User: The target is a [Ribosomal protein bS18]-alanine N-acetyltransferase from an Oscillospiraceae bacterium: MALFRTGRCGRVTVERLREEHLAGVADIEKACFSEPWSESALRLLLTDTALGFVALADDGSVASYVGMMTVADEGQITNVATHPDFQRQGYGSAALDGLLAFAAQNGIAEIFLEVRRSNEAARALYTSRGFESVGERKAFYRFPTEDAVIMKKCI

The starting design is a 77-residue minibinder: MTEEEFERRVFERVDEFAKEFGLSARAERDPDGEFVIYIRRDDTSIVLYIDRSRYTEDQQVQAVKREALLFFMGPRR

The predicted pose of the binder on its target:
């Protein structure tokens, strides 16, 4: 059995976000952000007007998650995060791909996201998934302050 | 329902959401008479117009919630 360094390391399982994943998602939030989303905010991702996906490591831990809020046939990705212990191993990409595949099959026509102007790696990933730059939000990010690039994918 | 009834119902639900998440909401008429919702935390505000022609009541409420979460909860990441 061969391991491929450019793609996956071990088994990656991608699933819809469910109640049982929330503790792991909360752990990611605390590890990644100075102001993590509350449990109440994270539960919004379980509602009928949201979509969440998780990428699970071999041991079942939640390695990465993505959240999207929908209105009509529009989606807005609000959350993309990977636990520091699992970063740069394809978990974030796997969670995103699961969400995009589901959205394509379930009535979403357009997906928007924001990304730091300086985040060349994330912008390249989103471009490779069919997102295009369509605008900016000045001073959208904090700690440090930075403009966002707004990217859109048509499905 | 009347436009005023739509506006009131949307604002009531937005206001309830705002309180739940530590935000404040206020509704006003702009100089052109358009119904406007302001959502604020500390010294930062967003201004949201509603669009009855595009959205049902539920969709309009969800659109406002989405923008508030994105603006006030997302950028700190």
């Amino acid at each position: 059995m061969a391991l491929f360094r450019t793609g996956r390391c071990g088994r990656v399982t991608v699933e819809r976000l469910r109640e049982e994943h929330l503790a792991g998602v909360a752990d990611i939030e605390k590890a990644c952000f100075s102001e993590p989303w509350s449990e109440s905010a994270l539960r919004l991702l379980l509602t009928d007007t949201a979509l969440g996906f998780v990428a699970l490591a071999d041991d079942g831990s939640v390695a990465s998650y993505v959240g999207m809020m929908t209105v009509a046939d529009e989606g807005q990705i609000t959350n993309v995060a990977t636990h520091p212990d699992f970063q740069r191993q394809g978990y974030g990409s796997a969670a995103l791909d699961g969400l995009l595949a589901f959205a394509a099959q379930n009535g979403i026509a357009e997906i928007f996201l924001e990304v730091r102007r300086s985040n060349e790696a994330a912008r390249a990933l989103y471009t490779s998934r069919g997102f295009e730059s369509v605008g900016e939000r000045k001073a959208f990010y904090r700690f440090p302050t930075e403009d966002a690039v707004i990217m859109k994918k048509c499905i | 329902m009347t436009e005023e009834e739509f506006e009131r119902r949307v604002f009531e639900r937005v206001d309830e959401f705002a309180k739940e998440f530590g935000l404040s909401a206020r509704a006003e008429r702009d100089p052109d008479g358009e119904f406007v919702i302001y959502i604020r935390r500390d010294d930062t505000s967003i201004v949201l117009y509603i669009d009855r022609s595009r959205y049902t009541e539920d969709q309009q409420v969800q659109a406002v919630k989405r923008e508030a979460l994105l603006f006030f909860m997302g950028p700190r990441r």

Where does it sit?

Model: The binder's second helix lies across the target's strand residues M69, V71, E74 and Q76, reaching W37 and F140 in the loops. Binder F21 rests against the target's helical S40, A41 and L44. All structures and outcomes here are in silico predictions, with binding judged from a modelled interface rather than measured.

User: Taking this binder as the parent sequence, what does M73Q+R77S do?

Model: It is computed to be about neutral, so the parent stays. Q73, in the second helix, keeps methionine's packing on target W37 and adds a backbone hydrogen bond to it. At the tail, S77 trades a salt bridge with target E29 and packing on F33 for contacts with target V80, E114 and Y141. Gains and losses may cancel.

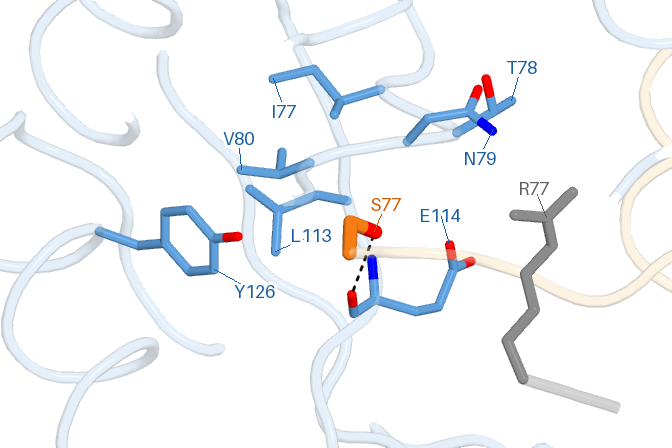
R77S near target V80 and E114, with the old side chain gray, the new one orange and target residues blue. The close-ups each come from a single predicted structure, whose polar contacts are dashed; a bond that most other predictions lack is treated as absent in the text.

User: And E20D+L70A?

Model: That pair is computed to be unfavorable, and no reliable pose emerges. Binder E20 has no lasting target contact, whereas L70 packs against target Q76 and F140. Trimming that leucine is the likelier cause, though the mutations are not separated.

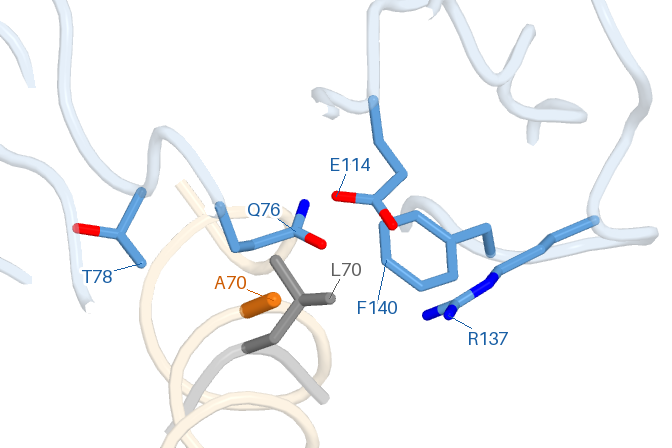
L70A with target Q76 and F140.

User: What about T44F+L69A?

Model: This variant is computed to be favorable and becomes the parent sequence. Binder L69 touches target L44 and M69, while the smaller alanine meets target W37 and M69, perhaps letting the helix settle closer. Binder R76 also gains a backbone hydrogen bond with target R142. Binder strand position 44 makes no steady target contact either way, but could still contribute through the fold.

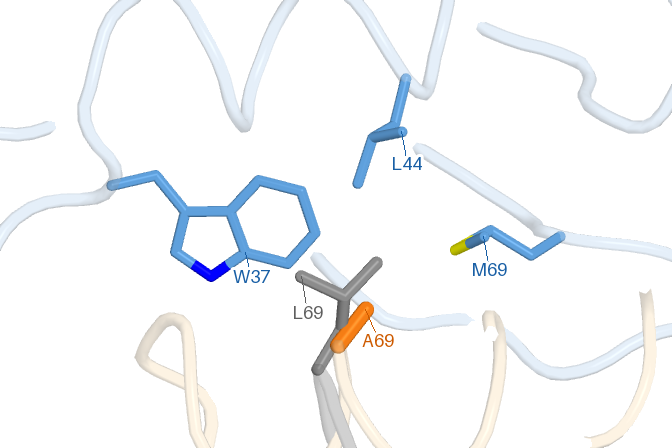
L69A among target W37, L44 and M69.

User: How does F21H+M73T+G74M fare?

Model: It is computed to be strongly unfavorable, leaving the placement uncertain. In the parent, F21 covers target S40, A41 and L44, M73 packs on target W37 and A41, and G74 grazes target E35 and W37. More polar side chains may suit the first two patches poorly, and methionine could crowd the turn.

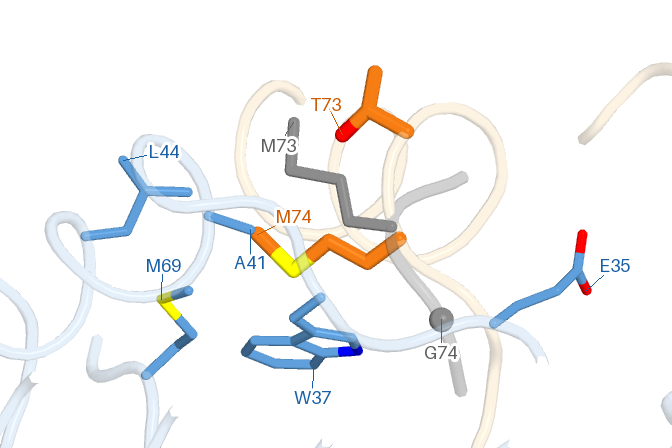
M73T and G74M near target E35, W37 and A41.

User: A69Q+P75F?

Model: The result is computed to be very unfavorable, with no dependable pose. Glutamine puts a polar group where alanine meets target W37 and M69, and the binder's tail loses a rigid proline resting on target F140. Either could disturb the fit.

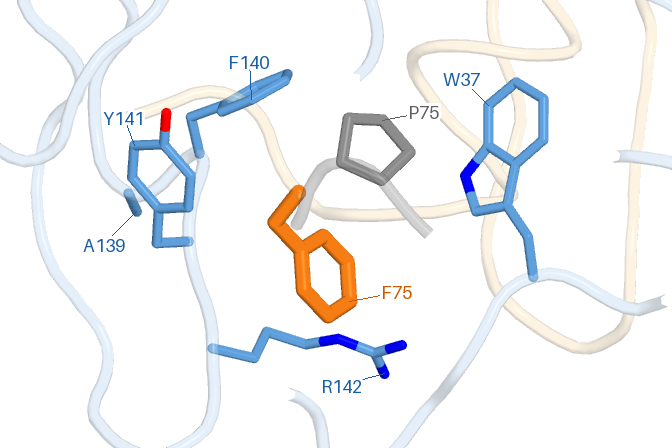
P75F beside target F140 and Y141, overlaid on the parent's pose.

User: What happens with M73N+R77A?

Model: Together they are computed to be highly unfavorable. N73 retains the contacts with target W37 and A41, while A77 exchanges target E29 and F33 for a backbone hydrogen bond with target T78. Binder L70 slips off target E114 and F140, which may matter more.

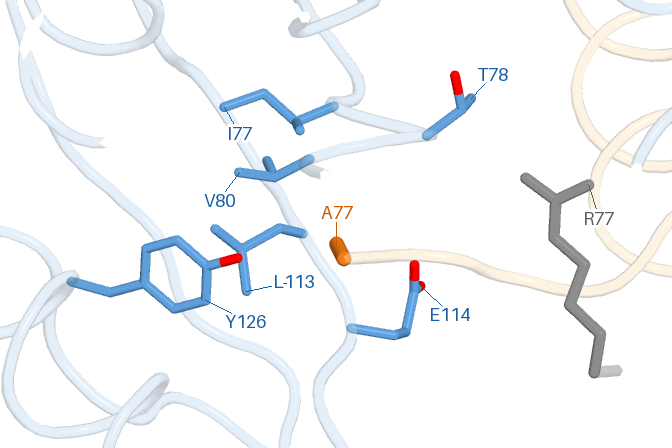
R77A near target T78 and V80, with the old binder overlaid on the new pose.

User: And F17Y+R54E+G74H?

Model: This is computed to be markedly unfavorable, and the pose is unresolved. The original residues only brush the target, at L44, E74 and E35/W37 respectively. Binder E54 might repel target E74, or the turn might need glycine's flexibility.

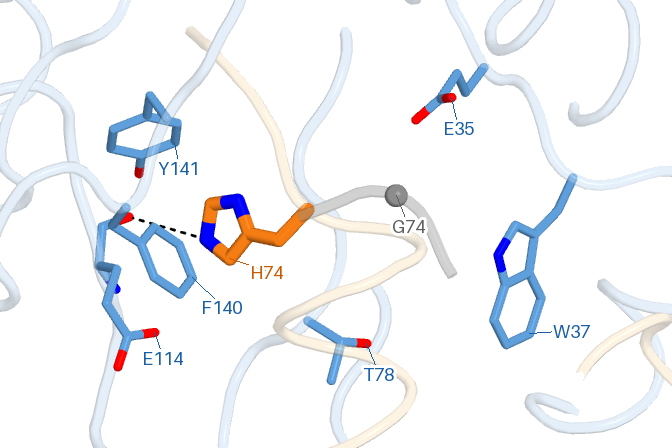
G74H near target E35 and W37.

User: What does Q59V+F71M give?

Model: A variant computed to be strongly unfavorable, without a trustworthy pose. Binder Q59 lies against target V71, and binder F71 against target R137 and F140. Methionine lacks a flat ring for those neighbors, and valine is a poorer helix former, so both are suspects.

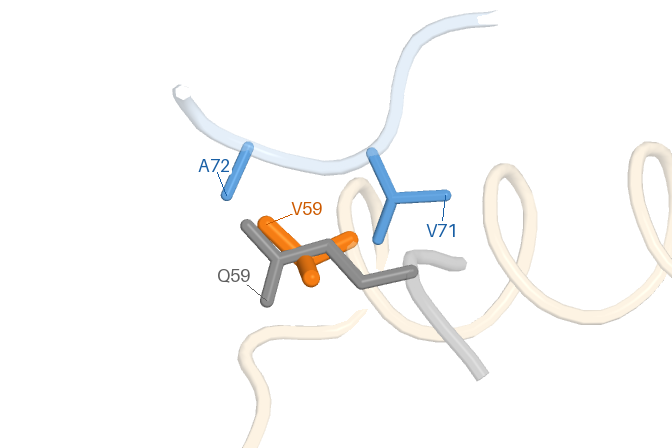
Q59V beside target V71 and A72.

User: F71N+M73H+R76K?

Model: These are computed to be very unfavorable. N71 gives up the packing on target R137 and F140. H73 keeps a backbone hydrogen bond to target W37 but no longer packs on it, and K76 loses arginine's hydrogen bonds with target F140 and R142. The grip on the target's loops seems to loosen broadly.

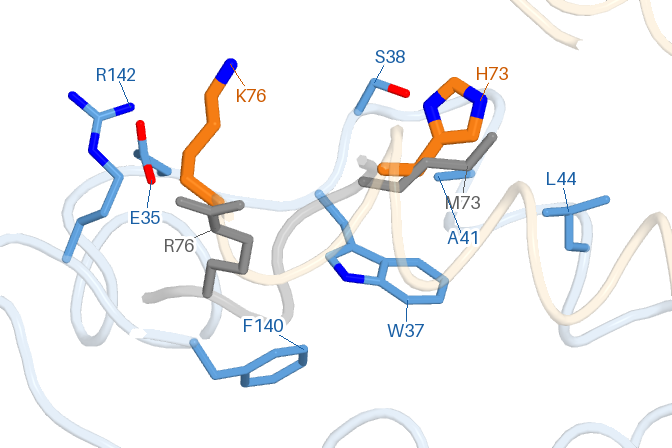
M73H and R76K with target W37, F140 and R142.

User: How about F21H+Y55M+R66Y?

Model: It is computed to be sharply unfavorable, and no convincing pose forms. The parent's F21 packs around target L44 and its Y55 on target V71, while R66 lies over target M69, V71 and Q76 and pairs with E74. With all these patches altered, blame cannot be assigned.

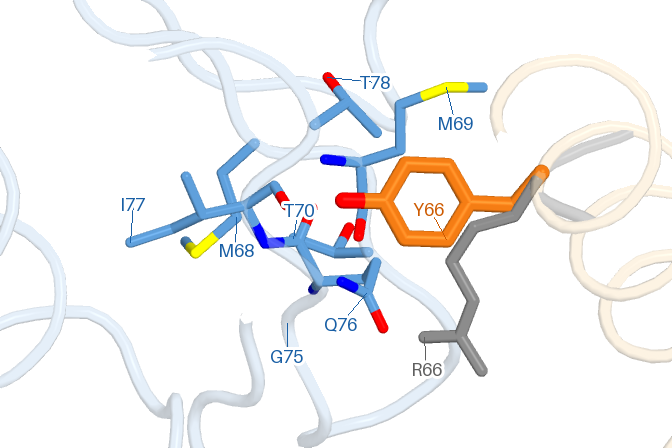
R66Y near target M69 and Q76, overlaid on the parent's pose.

User: And Q62D+F71P?

Model: The pair is computed to be highly unfavorable, with the docking uncertain. Aspartate shortens and charges the side chain facing target T49. Proline removes the ring against target R137 and F140 and probably distorts the binder's helix.

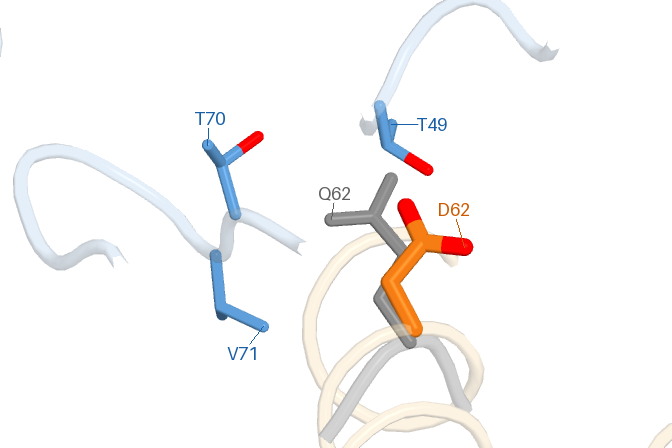
Q62D near target T49, T70 and V71.

User: What of M73Y+R77L?

Model: This too is computed to be strongly unfavorable and yields no firm pose. Tyrosine may be too bulky for methionine's place at target W37 and A41, and leucine cannot form the salt bridge with target E29.

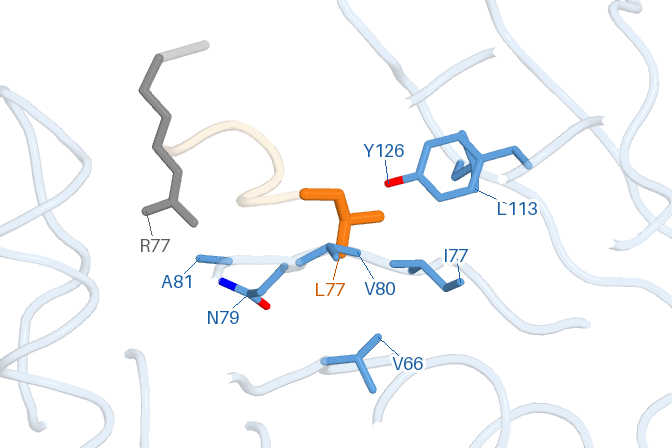
R77L near target V80 and L113, overlaid on the parent's pose.

User: R66H+R77Q?

Model: The combination is computed to be very unfavorable. H66 keeps only target M69, losing V71, E74 and Q76. The binder shifts, and Q77 leaves target E29 and F33 for V115, R116 and Y126. These new tail contacts apparently cannot offset the thinner central packing.

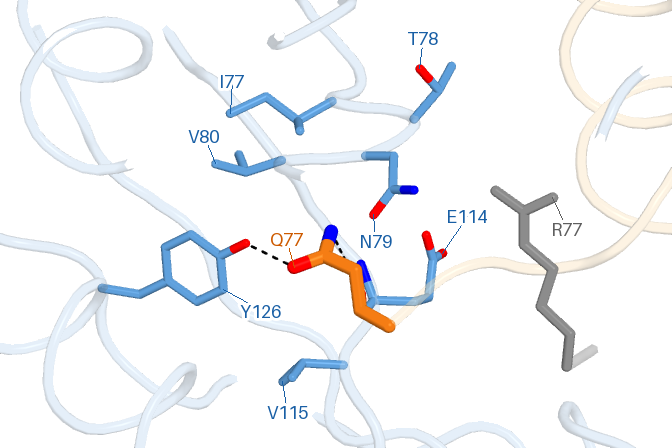
R77Q near target V115 and Y126, with the old binder overlaid on the new pose.

User: How does R54E+M73Q+P75I do?

Model: It is computed to be markedly unfavorable. The pose moves: E54 has no lasting contact, Q73 merely skims target W37, and I75 meets target R142 instead of F140. Since M73Q appears earlier in a neutral variant, the other mutations or the changed background may be responsible.

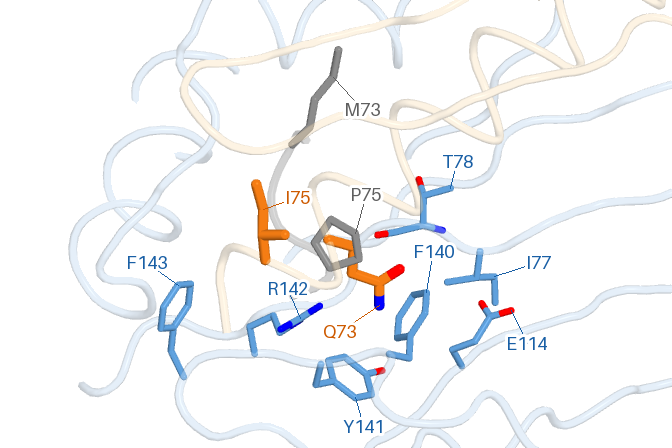
M73Q and P75I near target F140, Y141 and R142, with the old binder overlaid on the new pose.

User: And E7Q+V47L?

Model: This pair is computed to be favorable, giving a new parent sequence. Neither binder position, in the first helix and third strand, steadily touches the target before or after. Contacts do not explain the gain, though an effect on the binder's fold is possible.

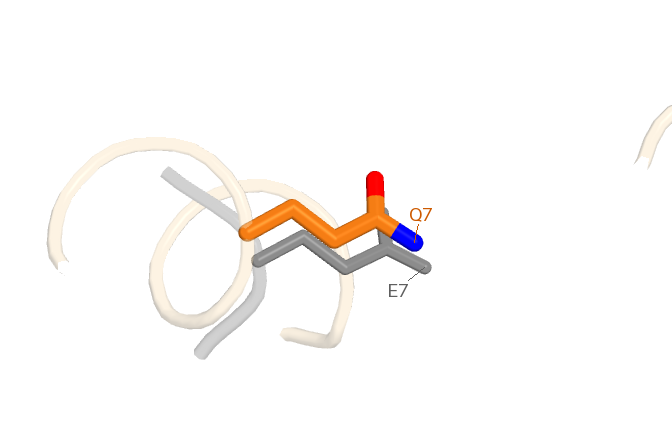
E7Q, with no target residue close enough to draw.

User: What about Q62A+K65E+R77N?

Model: The variant is computed to be strongly unfavorable. A62 still touches target T49 but loses the hydrogen bond to it and the packing on target V71. E65, like lysine, only grazes target M69. N77 keeps target F33 and loses E29 and R116. Binder R76 takes over the E29 salt bridge, which makes the loss at position 62 a plausible cause.

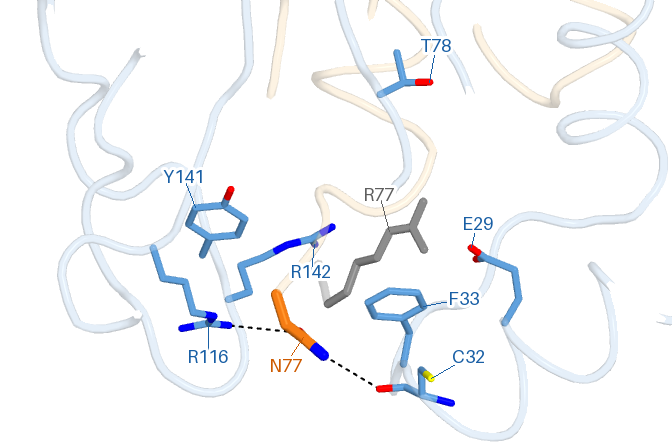
R77N near target E29, F33 and R116.

User: R54Q+R66I+R77Q?

Model: These are computed to be favorable and are carried into the parent sequence. I66 forfeits the salt bridge with target E74 but packs across target M69, T70, V71 and Q76, and binder Q62 gains hydrogen bonds to the backbone of target T49 and T70. Q54 loses a faint contact with target E74, and Q77 leaves target E29, only brushing E35, Y141 and R142. A compact hydrophobic side chain seems to suit the strand surface, although I66 is not isolated.

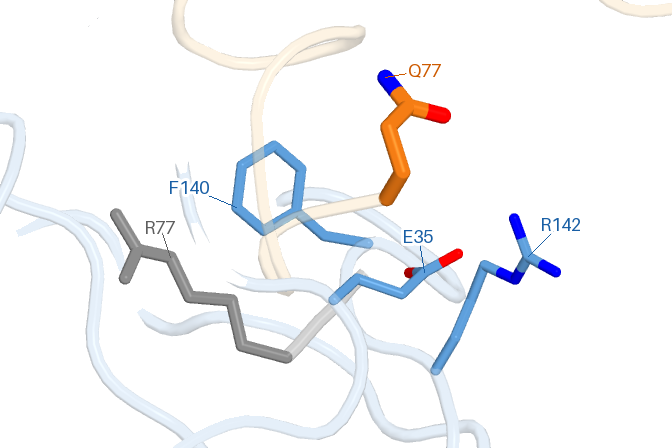
R77Q near target E35, F140 and R142, with the old binder overlaid on the new pose.

User: And I66S+E67Q+L70Q?

Model: They are computed to be highly unfavorable, with no credible pose. Binder E67 only grazes target R137, but I66 covers the strand patch and L70 packs on target Q76 and E114. Making both polar probably strips the interface of its hydrophobic center.

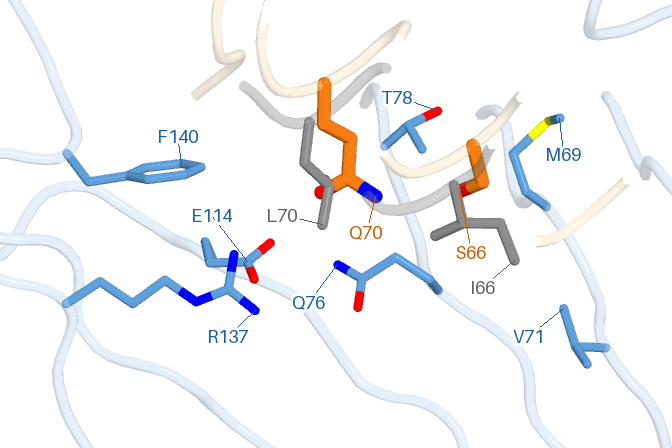
I66S and L70Q near target M69, V71, Q76 and E114.

User: What does M73N+Q77N do?

Model: It is computed to be unfavorable. N73 replaces packing on target W37 and A41 with hydrogen bonds to target W37 and T78, and N77 forms a backbone hydrogen bond to target S34. Binder Q62 loses contacts with target T49. The added polar bonds seem not to repay those losses.

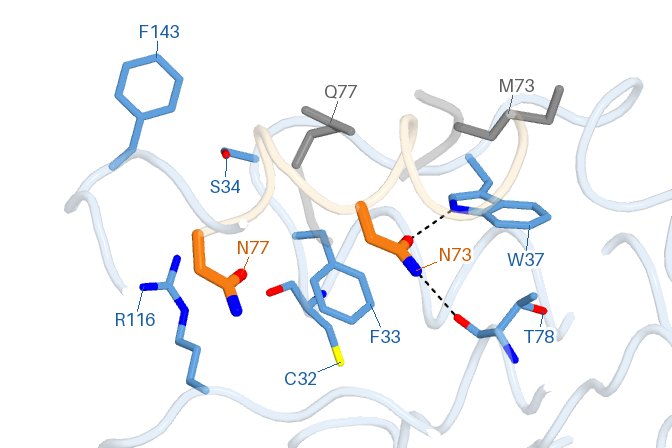
M73N and Q77N near target S34, W37 and T78, with the old binder overlaid on the new pose.

User: Which design comes out best?

Model: The one carrying E7Q+T44F+V47L+R54Q+R66I+L69A+R77Q, computed to be far more favorable than the start, with a confidently modelled interface: MTEEEFQRRVFERVDEFAKEFGLSARAERDPDGEFVIYIRRDDFSILLYIDRSQYTEDQQVQAVKIEAALFFMGPRQ

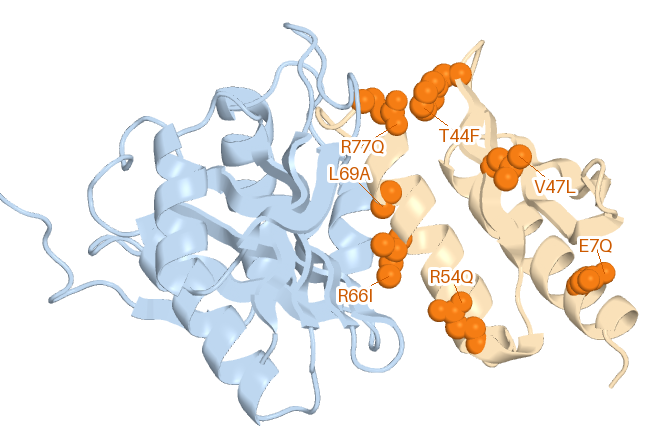
The final complex, with the target pale blue, the binder pale orange and side chains that differ from the start as orange spheres.

User: So what does this target want from a binder?

Model: The predictions favor a helix with a hydrophobic face: binder I66 over target M69 to V71, L70 against target Q76 and E114, and a small A69 beside target W37. Around these, they favor aromatic binder residues, with F17 and F21 at target L44, Y55 at target V71, and F71 at target R137 and F140. Binder M73 packs on target W37 and A41, although glutamine there is tolerated in one background.

The polar anchors are binder Q62, hydrogen bonding to target T49 and T70, and binder R76, reaching target T78, F140 and Y141. The starting salt bridges to target E29 and E74 appear dispensable.

The predictions argue against polar or shortened replacements for binder I66 and L70, losing the rings at 21 and 71, shortening Q62, or replacing G74 and P75 with bulky residues. Because mutations always come in groups here, each single-position preference remains an inference.